Minibinder mutations against the molybdopterin synthase catalytic subunit

An exposed tryptophan, a proline and a leucine lie among acidic and basic side chains at this site on the molybdopterin synthase catalytic subunit of Halorhodospira halochloris. A binder therefore had to cover nonpolar surface without stranding the polar groups around it. Every structure and outcome here was predicted, and none came from a binding experiment.

Target sequence: MSNIQAFTTTEPIQVDRAVSFVTSSSYGATNLFTGTVRNSHNNRQVEGITYDGHRVLADKTLQSIAAEAHDKWPEISIYLSHFIGRLGVGEISVIIAIGSPHREPSFAACRFIIEQLKMRAPIWKQEHYVDGSSDWLPGHSLNK

Starting binder, 64 residues: SMTYEEVFQDRALIDRLLRLLRQGREEEVLRILRRKAPGESEAEIRSFFRFVKKRAANPEAKRI

The predicted pose of the binder on its target:
């Protein structure tokens, strides 16, 4: 429990808090994954994404995933957070920080957490597109 | 006897609930939720129901 922090947030994700939580003099590895809002989706320009979800169930789900990861790799520390709300391009939607004595568990745990989060988290996203920018001619470049 | 974590992970079930809600069949959805997760409190049932209803009202939203 003291080695895990897992929660949804409406506050901007702070990378320094995540790294500080998983930093220890007994660790030789820190692994950091951030998901960020890209400027395109399906060949359309994106100006932002809204993330929404069931907050209580999402918090429980993130905590369960982090606890499962810690059970599999008992020596790690985990900071896991997903943003809820509207984000612009380049802003961070999810952070996974892993502290570990050695590098191999940090990679394995990070992969496990992001894949489980994608399968299990009750969080929706909706892209917001730039209006009028998608006048594609039928055929050659889109392959309908 | 499912938890709401397990209910949410059942993609076929969630898709069925969304279809019923788009048809206005709210009481049927509540009956299904009560049957699938009989150990959850009424507050939890209604909280999950509101969540699924909000999702049904915005068909452009996708899972992360």
């Amino acid at each position: 429990m003291s080695n895990i922090q897992a929660f949804t947030t409406t506050e901007p994700i702070q990378v320094d808090r995540a790294v500080s939580f998983v930093t220890s003099s007994s660790y030789g590895a820190t692994n950091l994954f951030t998901g960020t809002v890209r400027n395109s989706h399906n060949n359309r320009q994106v100006e932002g994404i809204t993330y929404d979800g069931h907050r209580v169930l999402a918090d429980k789900t993130l905590q369960s995933i982090a606890a499962e990861a810690h059970d599999k790799w008992p020596e790690i520390s985990i900071y896991l957070s997903h943003f809820i709300g509207r984000l612009g391009v380049g802003e961070i939607s999810v952070i996974i920080a892993i502290g570990s004595p050695h590098r191999e568990p940090s990679f394995a745990a990070c992969r496990f957490i992001i894949e489980q989060l994608k399968m299990r988290a009750p969080i929706w996203k909706q892209e917001h597109y730039v209006d009028g920018s998608s006048d594609w001619l039928p055929g050659h470049s889109l392959n309908k | 006897s499912m938890t709401y974590e397990e209910v949410f992970q059942d993609r076929a079930l969630i898709d069925r609930l969304l279809r019923l809600l788009r048809q206005g069949r709210e009481e049927e959805v509540l009956r299904i939720l009560r049957r699938k997760a009989p150990g959850e409190s009424e507050a939890e049932i209604r909280s999950f129901f509101r969540f699924v209803k909000k999702r049904a009202a915005n068909p452009e939203a996708k899972r992360i």

In the starting model, the binder's first helix lay against target L57, T61 and R120, its fourth helix crossed target D52, H54 and W124, and its C-terminal tail paired with the target strand at I123 and K125. Each trial mutated the current lead, meaning the best binder so far, and was compared with it. Mutations were carried forward only when they scored above it.

1. F51A with E60K scored below the starting design. In the fourth helix, F51 had rested against target G53, H54, P122 and W124, while E60 in the tail had hydrogen-bonded to target Q126. The mutant could not be placed reliably on the target. Removal of the large ring was a plausible cause, but the two mutations were not tested separately.

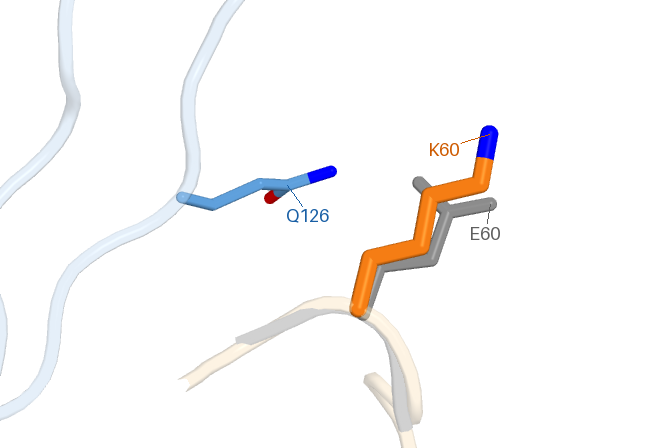
E60K beside target Q126, with the old side chain in gray, the new one in orange and target residues in blue. The close-ups each come from a single predicted structure, whose polar contacts are dashed; the text follows the consensus of the predictions, so the two can differ.

2. F51Y also scored below the start. Tyrosine kept the contacts with target G53, H54 and W124 but lost P122, and binder Y4 came away from target L57. The added hydroxyl may have suited this largely nonpolar spot poorly and shifted the ring.

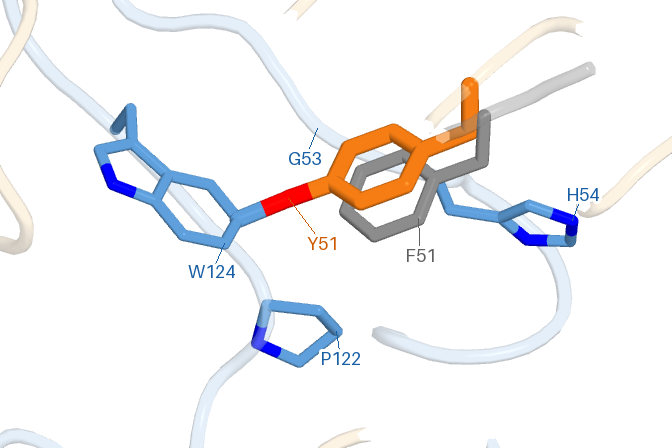
F51Y among target G53, H54, P122 and W124.

3. R11Q, in the second helix, scored below the current lead. Arginine had only grazed target K118 and M119, and glutamine made no lasting contact. Binder E5 lost its hydrogen bonds to target S64 and the T61 backbone, so the effect may have been indirect; the contacts of position 11 itself explained little.

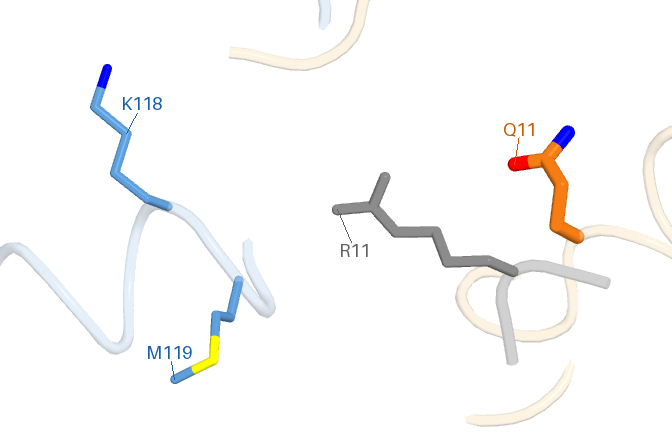
R11Q with target K118 and M119.

4. With F8R in the first helix, the design scored below the current lead. Phenylalanine had lain against target R120, A121 and P122, whereas the arginine variant had no dependable binding arrangement. The mutation probably removed useful nonpolar cover while bringing a positive charge close to target R120.

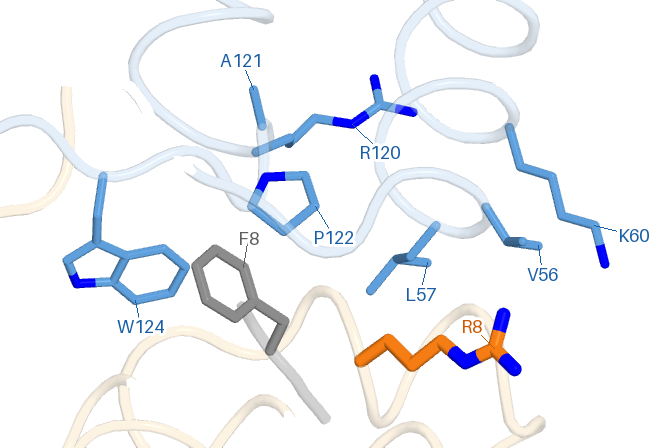
F8R with surrounding target residues, including L57, R120, A121 and P122.

5. K54P scored far below the current lead. The lysine had formed a salt bridge from the fourth helix to target D52, and with proline the binder's placement became uncertain. Proline lacks both the charge and the backbone NH needed for helical hydrogen bonding, so it likely disturbed the helix as well.

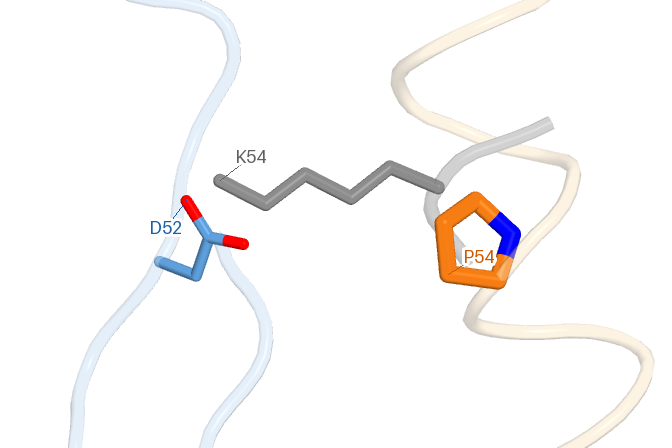
K54P beside target D52.

6. F51L gave a design that scored far below the current lead. No trustworthy complex emerged once the ring covering target G53, H54, P122 and W124 was gone. Leucine is hydrophobic but smaller and branched, which suggested that this position needed a broad, flat aromatic face.

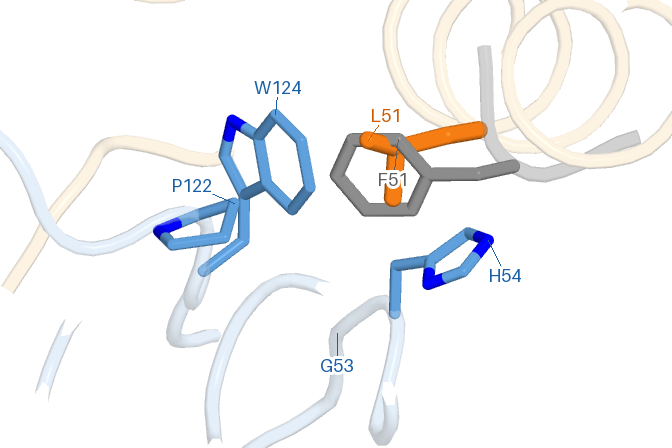
F51L among target G53, H54, P122 and W124.

7. The K54Y variant scored below the current lead. Tyrosine leaned on target D52 and hydrogen-bonded to it, but the salt bridge was gone, and binder F8 lost contact with target R120. A neutral donor was apparently a poorer partner for the carboxylate than a cation.

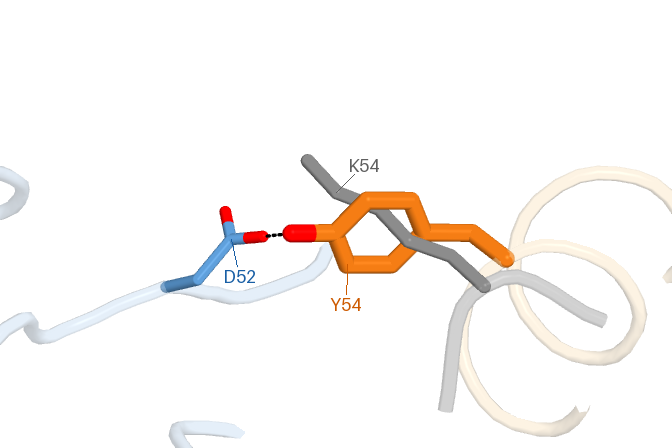
K54Y beside target D52.

8. Together, E5D and E60D scored below the current lead. In the first helix, E5 had hydrogen-bonded to target T61 and S64, while D5 simply rested on target L57. In the tail, D60 touched target Q126 without the hydrogen bond that E60 had made. Both mutations kept the charge and removed a methylene, pointing to a problem of reach.

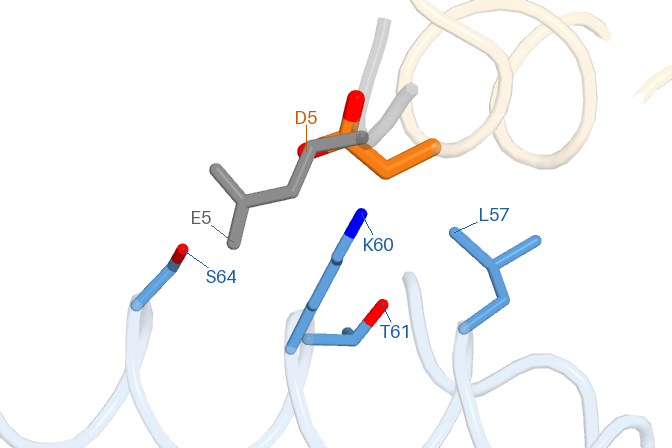
E5D, one of the paired mutations, with target L57, K60, T61 and S64.

9. E5D alone scored below the current lead too. Aspartate only brushed target L57 and T61, forming none of glutamate's hydrogen bonds, and binder F51 slipped off target P122. Shortening this side chain was thus enough to do harm, despite a new salt bridge from binder R55 to target D52.

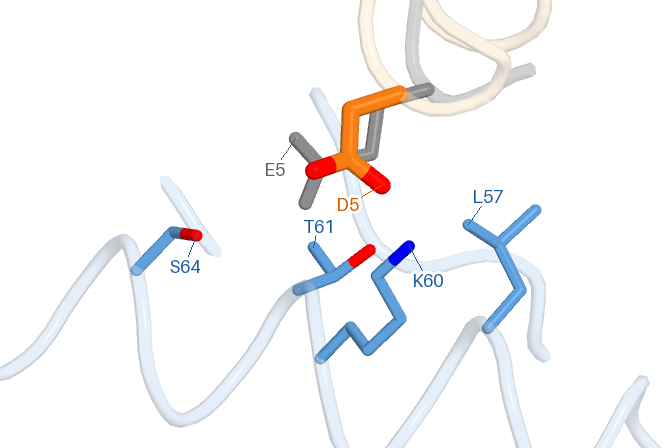
E5D with target L57, K60, T61 and S64.

10. K54R scored above the current lead and was carried forward. Arginine kept the salt bridge to target D52 and added a hydrogen bond to the backbone of target G53. Its longer side chain and guanidinium group probably let it serve both partners. Binder R63 also settled against target W124, although that had happened in several rejected variants.

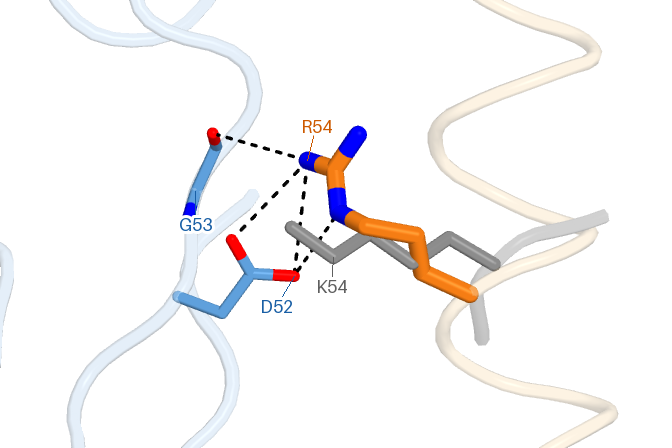
K54R with target D52 and G53.

11. The combination of I14M and A61Y scored above the current lead, and both joined K54R. In the second helix, M14 had only marginal contact with target W124, as I14 had. In the tail, alanine had scarcely reached the target, but Y61 lay against target D52, W124 and Q126 and hydrogen-bonded to D52. A ring with a polar tip seemed well suited to that mixed surface, though neither mutation's share was isolated.

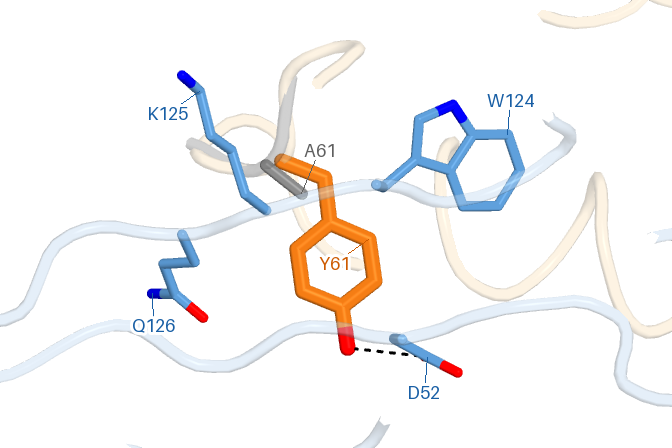
A61Y with target D52, W124, K125 and Q126.

12. Q9L with Y61R scored below the current lead. In the first helix, L9 touched target R120 as glutamine had. R61 formed a salt bridge to target D52 and a hydrogen bond to target Q126, but gave up tyrosine's contact with target W124. Uncovering the tryptophan may have outweighed the polar gains, or the leucine may have been responsible.

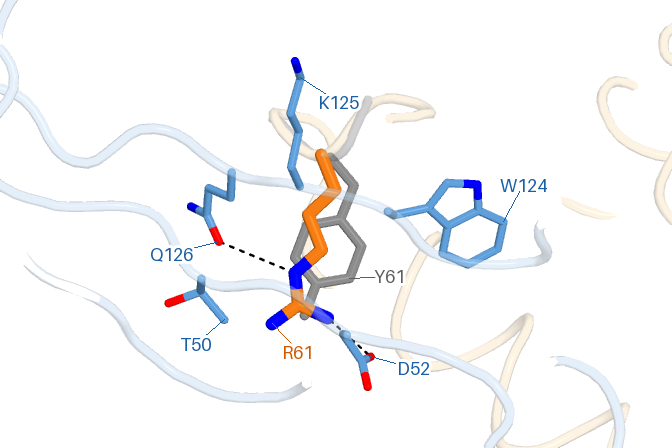
Y61R with target T50, D52, W124, K125 and Q126.

13. On its own, Q9M scored below the current lead. Methionine preserved the contact with target R120, so the visible differences lay elsewhere. Binder E5 left target L57 and formed a salt bridge with R120, while binder Y61 lost its hydrogen bond to target D52, a possible source of the decline.

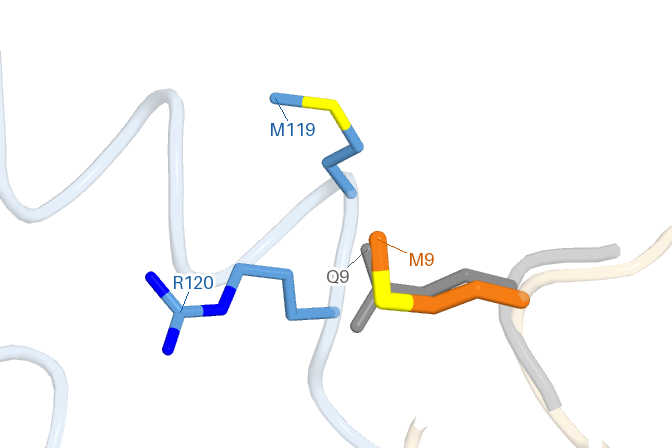
Q9M beside target M119 and R120.

14. A design carrying M14F and E60Y scored far below the current lead. F14, like methionine, hardly reached target W124, and Y60 kept contact with target Q126 while extending to D135. Meanwhile binder Y4 lost target L57, and target D52 lost its packing against binder R54 and its hydrogen bond from binder Y61. One or both new rings may have displaced established contacts.

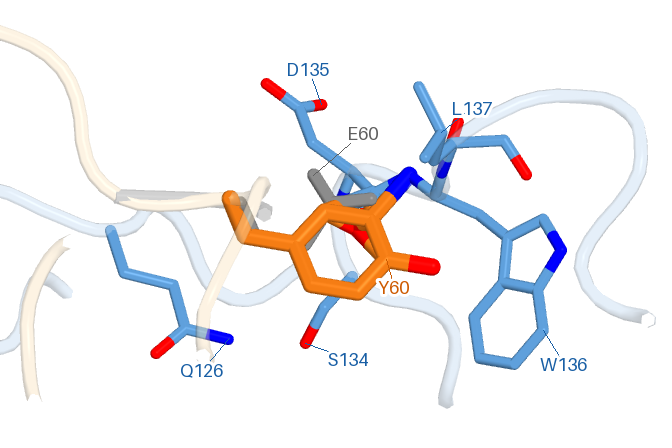
E60Y with target Q126, S134, D135, W136 and L137.

15. Y4L scored above the current lead and was kept. Both side chains reached from the first helix to target L57, and the only other difference was the loss of binder R54's hydrogen bond to target G53. The contacts did not explain the gain, though the smaller, wholly nonpolar leucine may have fitted L57 more comfortably.

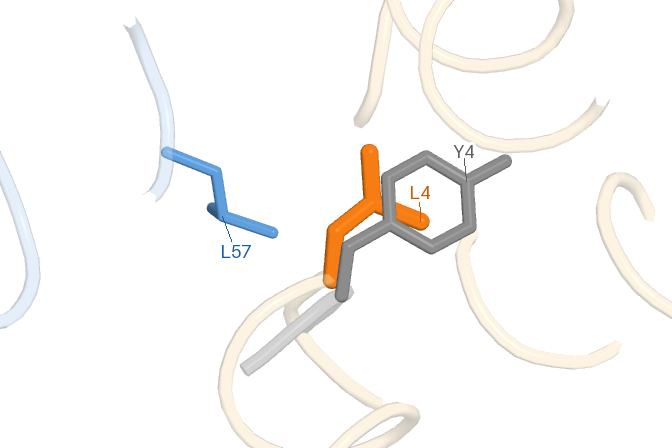
Y4L beside target L57.

16. A12R in the second helix and V52L in the fourth together scored far below the current lead. Neither position held a persistent target contact before or after, but binder Y61 again lost its hydrogen bond to target D52. A disturbance within the binder's own fold was possible, and it could not be assigned to either mutation.

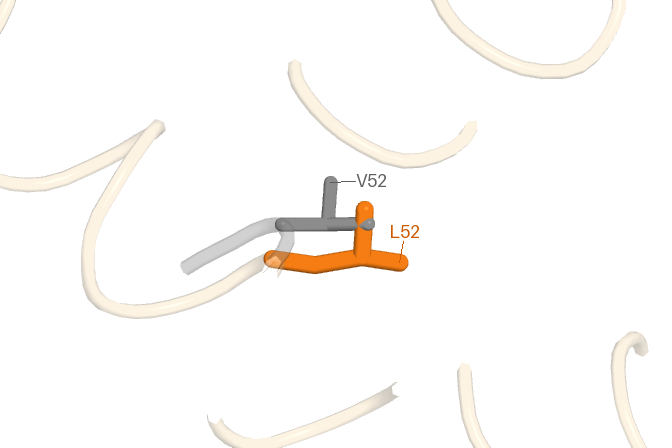
V52L, with no target residue near enough to be drawn.

17. R63A, in the tail, scored below the current lead. Arginine had lain against target W124, whereas alanine only skimmed W124 and K125. Binder I64 lost its backbone pairing with target I123, and binder N58 its hydrogen bond to target Q126. The long side chain seemed to help hold the tail along the target strand.

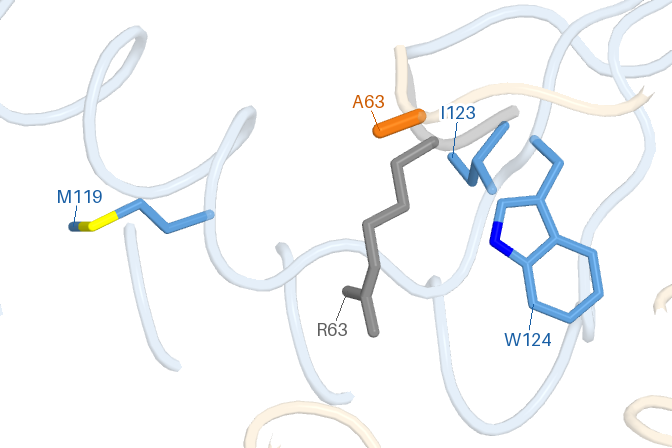
R63A with target M119, I123 and W124.

18. Q9M, this time with L18I, scored above the current lead, and both were retained. M9 met target R120 as glutamine had, and position 18 in the second helix had no stable target contact with either residue. Binder E5 traded its contact with target L57 and hydrogen bond to target T61 for packing against T61 and a salt bridge to R120. That bridge had also appeared in trial 13, so the different outcome may have reflected L18I acting within the binder, the intervening Y4L, or their combination with M9.

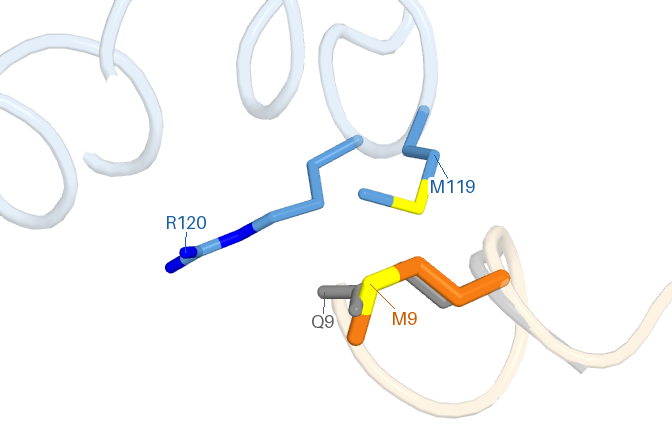
Q9M, one of the paired mutations, beside target M119 and R120.

19. K62E scored about level with the current lead and was not adopted. In the tail, lysine had hydrogen-bonded to target H41 and formed a salt bridge with target E127. Glutamate lost both and put a like charge near E127, yet kept the packing and backbone hydrogen bond with target K125. Those retained contacts apparently mattered more than the charge.

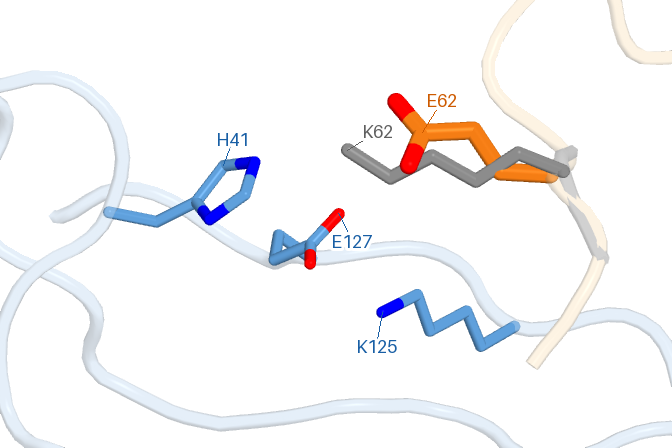
K62E with target H41, K125 and E127.

The best design was the one from trial 18, carrying Y4L, Q9M, I14M, L18I, K54R and A61Y. It scored far above the start, and its interface was predicted with confidence.

Final binder: SMTLEEVFMDRALMDRLIRLLRQGREEEVLRILRRKAPGESEAEIRSFFRFVKRRAANPEYKRI

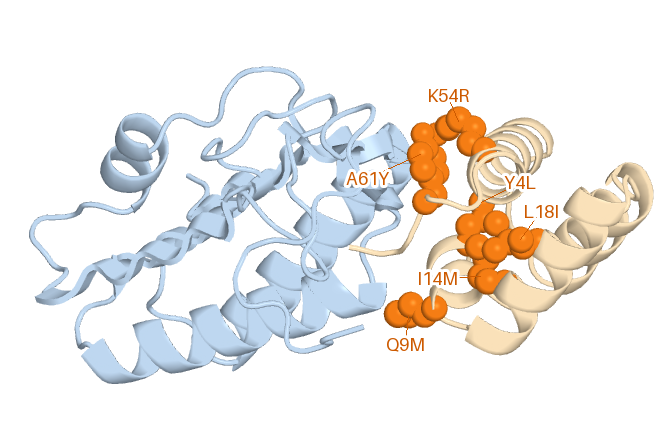
The whole final complex, with the target in pale blue, the binder in pale orange and the side chains that differ from the start as orange spheres.

Overall, the predictions favored a binder that covered target P122 and W124 with phenylalanines at positions 8 and 51, supported at W124 by a long side chain such as arginine at 63. At target D52 they favored a cation at binder position 54, with arginine ahead of lysine. Tyrosine at binder position 61 spanned both patches, although its benefit was seen only together with M14. In the first helix, leucine was preferred to tyrosine at position 4, against target L57, and glutamate to the shorter aspartate at 5. The tail stayed paired to target K125 and I123 through the backbones of binder K62 and I64, and position 62 tolerated either charge.

The predictions disfavored leucine or tyrosine at binder position 51, arginine at 8, proline or tyrosine at 54, glutamine at 11 and alanine at 63. They also went strongly against the pairs M14F with E60Y and A12R with V52L. The latter showed that positions with no lasting target contact could matter greatly to predicted binding.